The binder covers a mostly helical surface of the target, the retrotransposon Copia-like N-terminal domain-containing protein from Brassicaceae. Aromatic and aliphatic side chains lie together on this surface, with polar and charged ones around them.

Target sequence: MANIEKLQFPALDITGANYISWTTNVELHLESLALSETIKENNKSTAQEKAKSVIFLRRHLDESIIYDYAHMRDPKELWKSLKDRFDHQKDITLPLARDEWQSLRFQDFDKVINYNSAVLGTVAKLRYCGETITEAQMLEKTYTTFHKDHITLQQQYSCGDTPNFLI

Starting design, a 65-residue minibinder with two helices: SEALIRKYRKQREAIYMMMGQARGLLAESEDGAERRMAREMLADLKRHLVETLRELAEEEERARQ

Folding the sequences together gives this model.
């Protein structure tokens, strides 16, 4: 391993402002090191794997945070404690991103490219907060909000209603 | 009118985008419900595309006169 003493991404800030970005980077790097199991409940990781993981975690923490958790040797317990302390931004960001998603309608945008950018931005926030938004859900969002100025496409399948008034 | 032309061009672009997404689902999804939804949407979008292209051509012709 070349130069493992150098930070590969910013250390977790004492305020937790970068918590979401930090957790994403940690998970990717532990996966690349085949250590992703060390932070999971009921893992079968070896003592060596756990030591490597906890050293990696500590290296990417602000010194004030390291002090607060100085005696933790189990990476899963450290990971959980950091989540308990810092994952409150998810409780704020997630409800806001959900409201954004609910409010998005194709008809509110003059240009398709602007709508698409808004969808992808909101989806990125939701995915970051642990929500799974699929390609099918994105298609369905566009499809169901496309026709507010036109025939309701879903009604054409089941009701027999004649679309007669859009545009 | 220019407003109708802009409207139909937006509709055309959205229909092309959704058809692409639906075809992607058919190529990659193994979920029967998703695949059925995508097929039904494609059929409906093709009908909408024909109508949109017809309306756009008519409006563009009027604008040239």
């Amino acid at each position: 391993m070349a130069n493992i003493e150098k930070l590969q991404f910013p250390a977790l800030d004492i305020t937790g402002a970068n918590y979401i970005s930090w957790t994403t980077n940690v998970e990717l790097h532990l996966e690349s090191l085949a250590l992703s199991e060390t932070i999971k409940e009921n893992n079968k990781s070896t003592a060596q794997e756990k030591a490597k993981s906890v050293i990696f975690l500590r290296r990417h923490l602000d010194e004030s945070i390291i002090y607060d958790y100085a005696h933790m040797r189990d990476p899963k317990e450290l990971w959980k404690s950091l989540k308990d302390r810092f994952d409150h931004q998810k409780d704020i960001t997630l409800p806001l991103a959900r409201d954004e998603w609910q409010s998005l309608r194709f008809q509110d945008f003059d240009k398709v490219i602007n709508y698409n950018s808004a969808v992808l931005g909101t989806v990125a926030k939701l995915r970051y907060c642990g929500e799974t938004i699929t390609e099918a859900q994105m298609l369905e969002k566009t499809y169901t909000t496309f026709h507010k100025d036109h025939i309701t496409l879903q009604q054409q399948y089941s009701c027999g209603d004649t679309p007669n008034f859009l545009i | 009118s220019e407003a109708l032309i802009r409207k139909y061009r937006k509709q055309r672009e959205a229909i092309y985008m959704m058809m692409g997404q639906a075809r992607g689902l058919l190529a990659e999804s193994e979920d029967g419900a998703e695949r059925r939804m995508a097929r039904e949407m494609l059929a409906d979008l093709k009908r909408h595309l024909v109508e949109t292209l017809r309306e756009l051509a008519e409006e563009e012709e009027r604008a040239r006169q």

All structures and effects here are computed by a structure prediction model, not measured, and real binding may differ.

The binder's first helix lies along the target's Phe106, Val112, Leu139 and Phe146, while its second meets the target's Ala136 and Tyr143. Every mutation is in the binder. Each mutant is made from and compared with the reference, the best design so far, which is initially the starting design.

## Mutant 1

What does Gln11Asp, in the first helix, do?

Prediction: Affinity is higher, and this mutant becomes the reference. Asp11 rests against the target's Phe146, as the glutamine does. Elsewhere, the binder's Met41 gains contact with the target's Glu140, while its Leu25 loses the target's Glu135. With the same partner at position 11, the benefit may come from the shorter side chain or its negative charge.

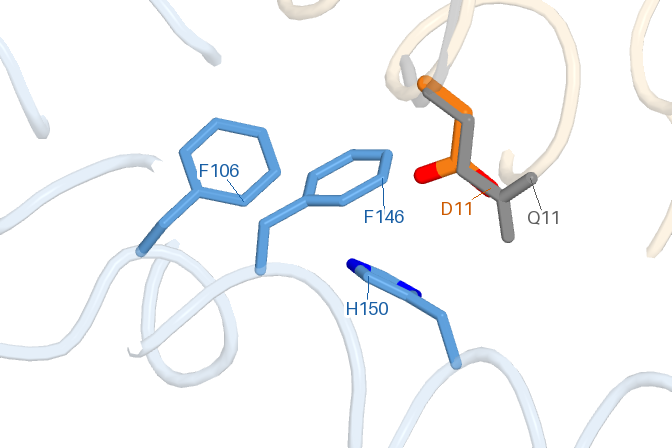
Gln11Asp near the target's Phe106, Phe146 and His150, with the old side chain gray, the new one orange and target residues blue. Throughout, dashed lines are the polar contacts of just the one model drawn; a bond that most other predictions lack is treated as absent in the text.

## Mutant 2

How does the same position respond to Asp11Lys?

Prediction: Affinity is much lower, so Asp11 stays. The model cannot place this mutant reliably, leaving no new contacts to examine. With aspartate ahead of glutamine and lysine far behind, a long, positive side chain seems poorly suited to this spot beside the target's Phe146.

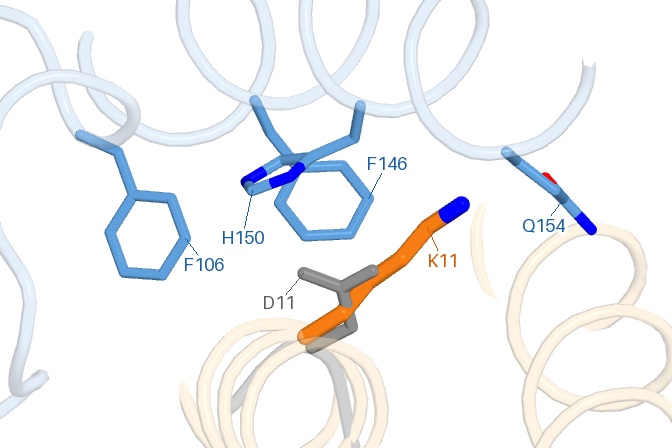
Asp11Lys in an overlay, with the target's Phe106, Phe146, His150 and Gln154.

## Mutant 3

What follows from pairing Lys10Phe in the first helix with Arg62Glu in the second?

Prediction: The pair gives lower affinity and is dropped. Lys10 lies against the target's Phe106 and Asp110 and hydrogen-bonds to the backbone of its Phe109. Phenylalanine spreads over the target's Phe106 and Phe109 through Val112, but that bond disappears and the binder shifts. Position 62 has no lasting target contact either way. The lost bond is a plausible cause, though neither mutation is isolated.

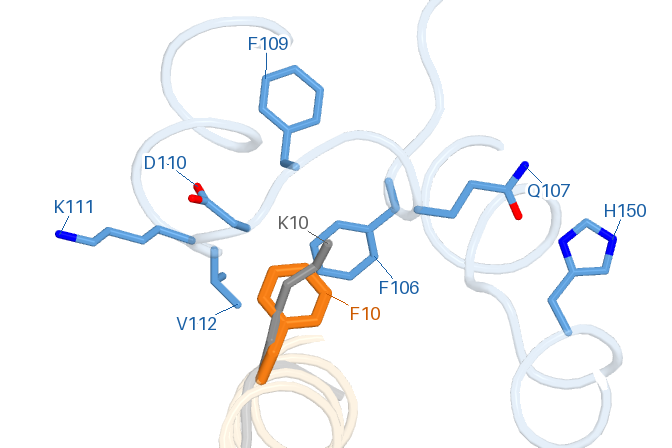
Lys10Phe beside the target's Phe106, Phe109, Asp110, Lys111 and Val112.

## Mutant 4

What about Arg62Tyr on its own?

Prediction: Affinity is about the same, and the reference keeps Arg62. Near the end of the second helix, neither arginine nor tyrosine holds a contact with the target, which probably explains why trading a charge for a ring matters so little.

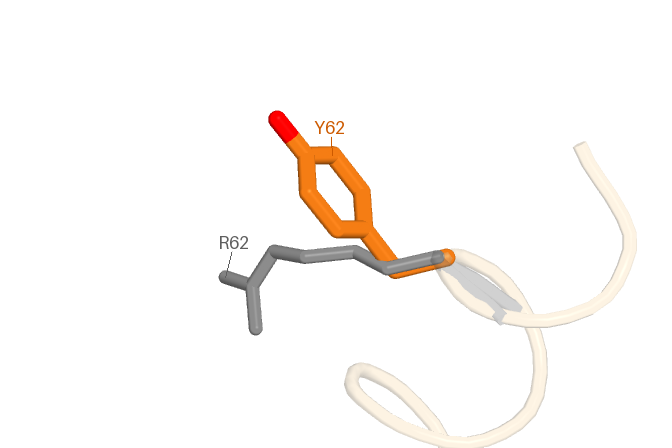
Arg62Tyr in an overlay, with no target residue close enough to draw.

## Mutant 5

How do Glu34Phe and His48Asn, both in the second helix, fare together?

Prediction: Affinity falls far lower, and neither is kept. In the reference, Glu34 sits against the target's Ala136, and His48 touches and hydrogen-bonds to the target's His147. The mutant has no dependable binding arrangement. A bulky ring may fit badly at position 34, or the shorter asparagine may miss its partner, but the two effects cannot be separated.

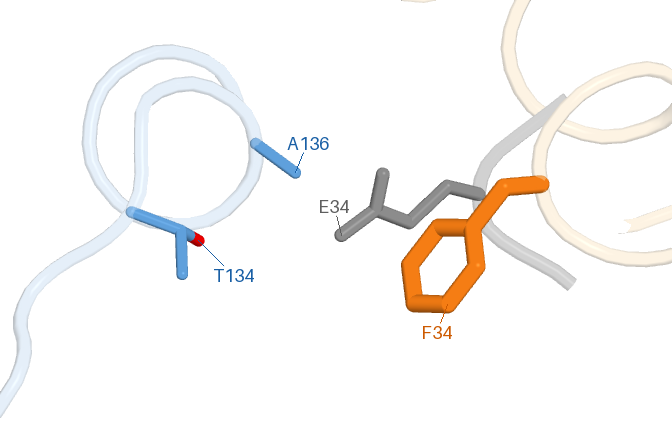
Glu34Phe in an overlay, with the target's Thr134 and Ala136.

## Mutant 6

What happens when Glu34Lys reverses a charge?

Prediction: Lower affinity results, so Glu34 stays. Lysine fails to keep the glutamate's contact with the target's Ala136. The binder's Met37 also loses that alanine, and its Met41 loses the target's Glu140. Glutamate may help seat this end of the helix, perhaps because a negative charge suits the start of the target helix containing Ala136.

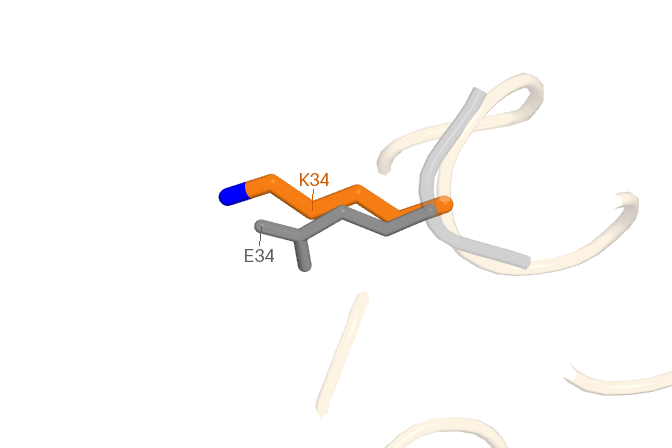
Glu34Lys in an overlay, with no target residue within drawing range.

## Mutant 7

What is the effect of Met41Ile, in the second helix?

Prediction: Affinity is higher, making this the new reference. Methionine touches the target's Leu139, Glu140 and Tyr143, while isoleucine keeps only Leu139 and Tyr143. A compact, branched side chain may fit this hydrophobic pair with less flexibility to give up on binding.

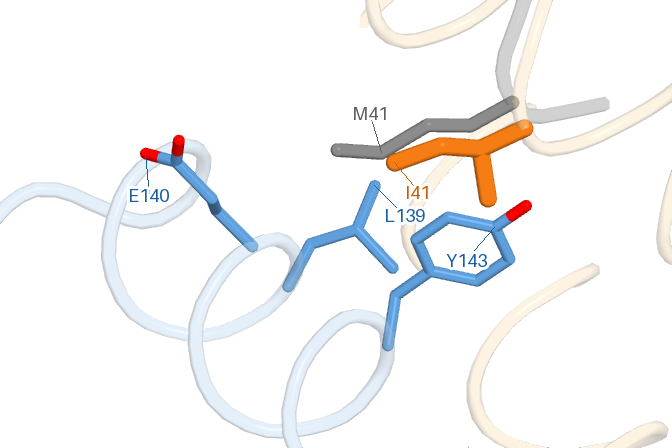
Met41Ile with the target's Leu139, Glu140 and Tyr143.

## Mutant 8

How does Ala14Gly in the first helix combine with His48Met in the second?

Prediction: Together they give higher affinity, and both join the reference. Ala14 lies against the target's Phe106 and Phe146, which glycine only grazes. His48, by now only brushing the target's Phe146, His147 and His150, gives way to a methionine that settles against Phe146.

The binder's Lys10 adds a hydrogen bond to the backbone of the target's Phe106 and a contact with its Phe109. The binder's Met17 reaches the target's Tyr115, while its Leu45 eases away from the target's Tyr143. Glycine may let the helix sit closer, and methionine may better suit an aromatic partner, but the credit belongs to the pair.

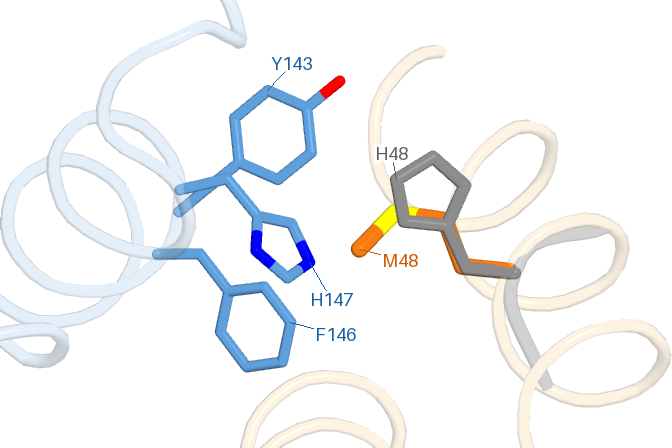
His48Met in an overlay, with the target's Tyr143, Phe146 and His147.

## Mutant 9

Does Lys46Glu, in the second helix, make a difference?

Prediction: Affinity is higher, and Glu46 is carried forward. Neither side chain makes a lasting contact with the target, so the contacts do not explain the gain. An effect on the binder's overall charge or helix stability is possible.

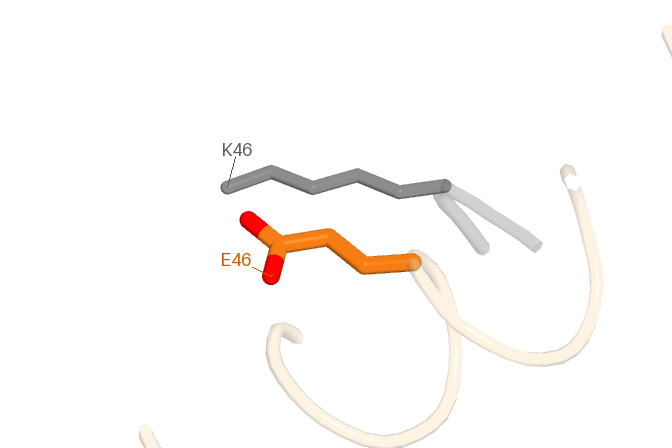
Lys46Glu, with no target residue near enough to show.

## Mutant 10

What comes of Lys10Arg together with Leu45Trp, one in each helix?

Prediction: This combination has much lower affinity and is set aside. Arginine keeps the hydrogen bond to the backbone of the target's Phe109 but loses the one to its Phe106. Whereas Leu45 only skims the target's Tyr143, tryptophan presses against Tyr143, Phe146 and His150. The binder shifts, and its Gln21 loses the target's Leu139. The large ring may wedge the binder out of place, although it is not tested alone.

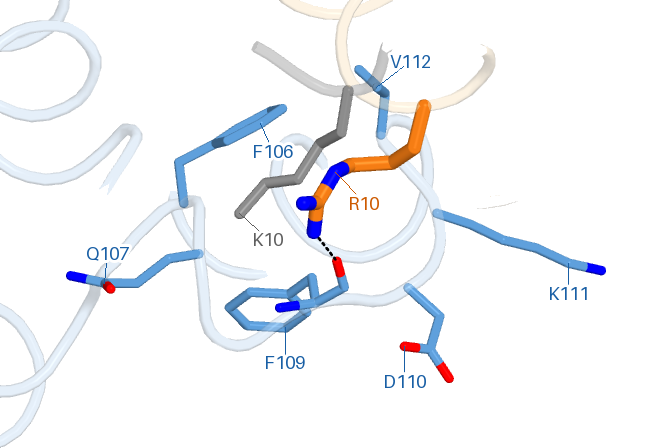
Lys10Arg beside the target's Phe106, Gln107, Phe109 and Asp110.

## Mutant 11

How does the first helix take Met18Phe?

Prediction: Affinity is far lower, and Met18 remains. Methionine nestles among the target's Leu139, Thr142, Tyr143 and Phe146. Phenylalanine loses Leu139 and Tyr143 and picks up the target's Phe106 as the binder moves.

The binder's Met17 trades the target's Tyr115 for Asn116, and its Ala22 replaces its Gln21 against the target's Leu139. This hollow appears to suit a flexible hydrophobic chain better than a rigid ring.

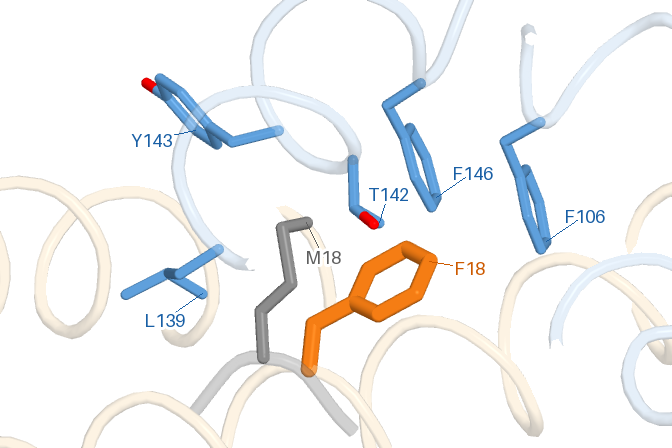
Met18Phe among the target's Phe106, Leu139, Thr142, Tyr143 and Phe146.

## Mutant 12

What does removing a charge with Glu55Gln do?

Prediction: Affinity hardly changes, and the reference stands. Glu55, in the second helix, only brushes the target's His150 and Ile151, and glutamine makes no lasting contact. The charge at this fringe of the interface seems to contribute little.

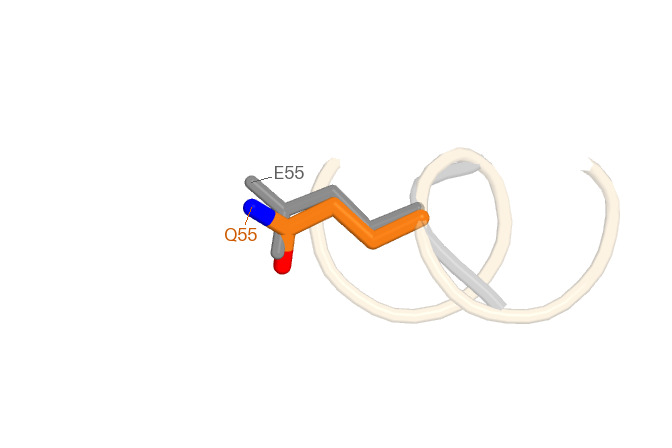
Glu55Gln in an overlay, with no target residue close enough to draw.

## Mutant 13

What is the result of Lys10Gln with Glu13Asp, both in the first helix?

Prediction: Affinity is lower, so both are discarded. Gln10 hydrogen-bonds to the target's backbone at Phe109 and Val112, whereas lysine does so at Phe106 and Phe109. The shorter Asp13 scarcely reaches the target's Val112, on which Glu13 rests, and the binder shifts. Either that lost reach or the missing positive charge near the target's Asp110 could be responsible.

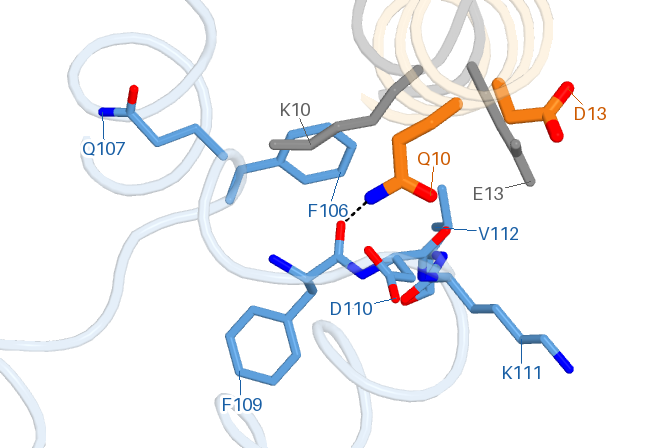
Lys10Gln and Glu13Asp with the target's Phe106, Phe109, Asp110, Lys111 and Val112.

## Mutant 14

How does Lys10Arg fare when its partner is Leu4Glu, near the start of the first helix?

Prediction: Affinity is essentially unchanged, and neither mutation is adopted. Glu4 gives up leucine's faint contact with the target's His150. The binder shifts, with Arg10 hydrogen-bonding to the target's backbone at Gln107 and Phe109 and still touching its Phe106 and Asp110. Arginine thus seems tolerable, which points to Leu45Trp as the likelier problem in mutant 10, unless Glu4 offsets a loss here.

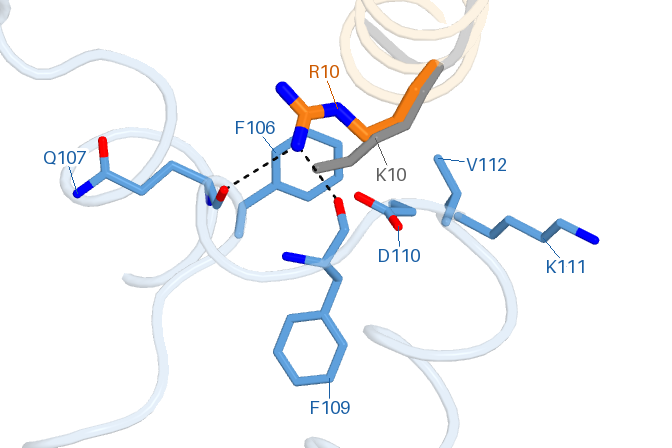
Lys10Arg in an overlay, with the target's Phe106, Gln107, Phe109 and Asp110.

## Mutant 15

What does Ala22Glu, in the first helix, bring?

Prediction: Much lower affinity follows, and Ala22 is retained. Alanine sits just within reach of the target's Leu139, while with glutamate the model finds no trustworthy placement for the binder. A larger, charged side chain probably fits poorly beside this hydrophobic residue, even though alanine makes so little contact.

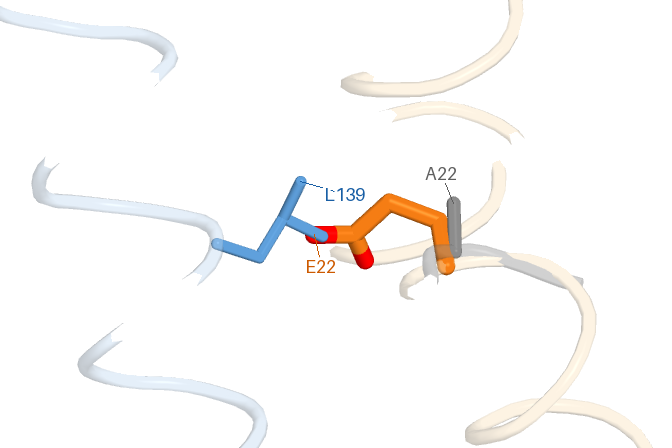
Ala22Glu in an overlay, with the target's Leu139.

## Mutant 16

What happens with Tyr8Gln in the first helix and Met48Leu in the second?

Prediction: Affinity stays about level, leaving the reference in place. Glutamine loses the tyrosine's contact with the target's His150. Leu48 rests on the target's Ile151 instead of its Phe146, and the binder's Leu45 regains the target's Tyr143. These exchanges may balance out, or each may matter little.

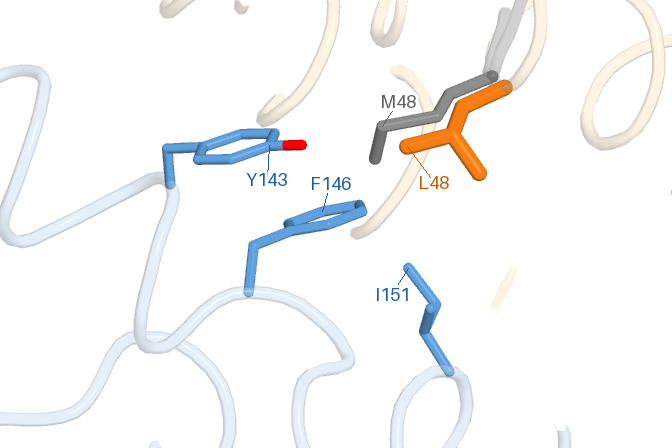
Met48Leu with the target's Tyr143, Phe146 and Ile151.

## What the target wants from a binder

The best design is mutant 9, which carries Gln11Asp, Ala14Gly, Met41Ile, Lys46Glu and His48Met. Its predicted affinity is much higher than that of the starting design, and its interface is modelled with confidence.

Final sequence: SEALIRKYRKDREGIYMMMGQARGLLAESEDGAERRMAREILADLERMLVETLRELAEEEERARQ

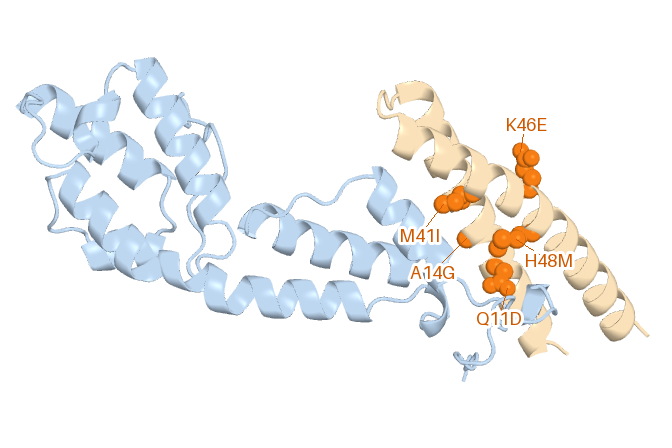
The whole final complex, with the target pale blue, the binder pale orange and side chains that differ from the start as orange spheres.

The predictions favor covering the target's Leu139, Tyr143 and Phe146 with medium-sized hydrophobic side chains: flexible methionine at binder position 18, isoleucine at 41, and methionine or perhaps leucine at 48. Small residues suit positions 14 and 22, though the support for Gly14 comes only in combination with Met48.

Around this core, they favor lysine, or possibly arginine, at binder position 10 to hydrogen-bond to the target's backbone around Phe109. They also favor the binder's Asp11 beside the target's Phe146, its Glu34 at the target's Ala136 and, for unclear reasons, its Glu46 away from the interface. The binder's Glu13 and Met17 cover the target's Val112, and its Asp44 hydrogen-bonds to the target's Tyr143, but none of these is tested alone. Binder positions 55 and 62 appear tolerant.

The predictions weigh against lysine at binder positions 11 and 34, glutamate at 22, phenylalanine at 18 and probably tryptophan at 45. Here, added bulk can reach new target residues and still lower predicted affinity, apparently by unseating the rest of the binder.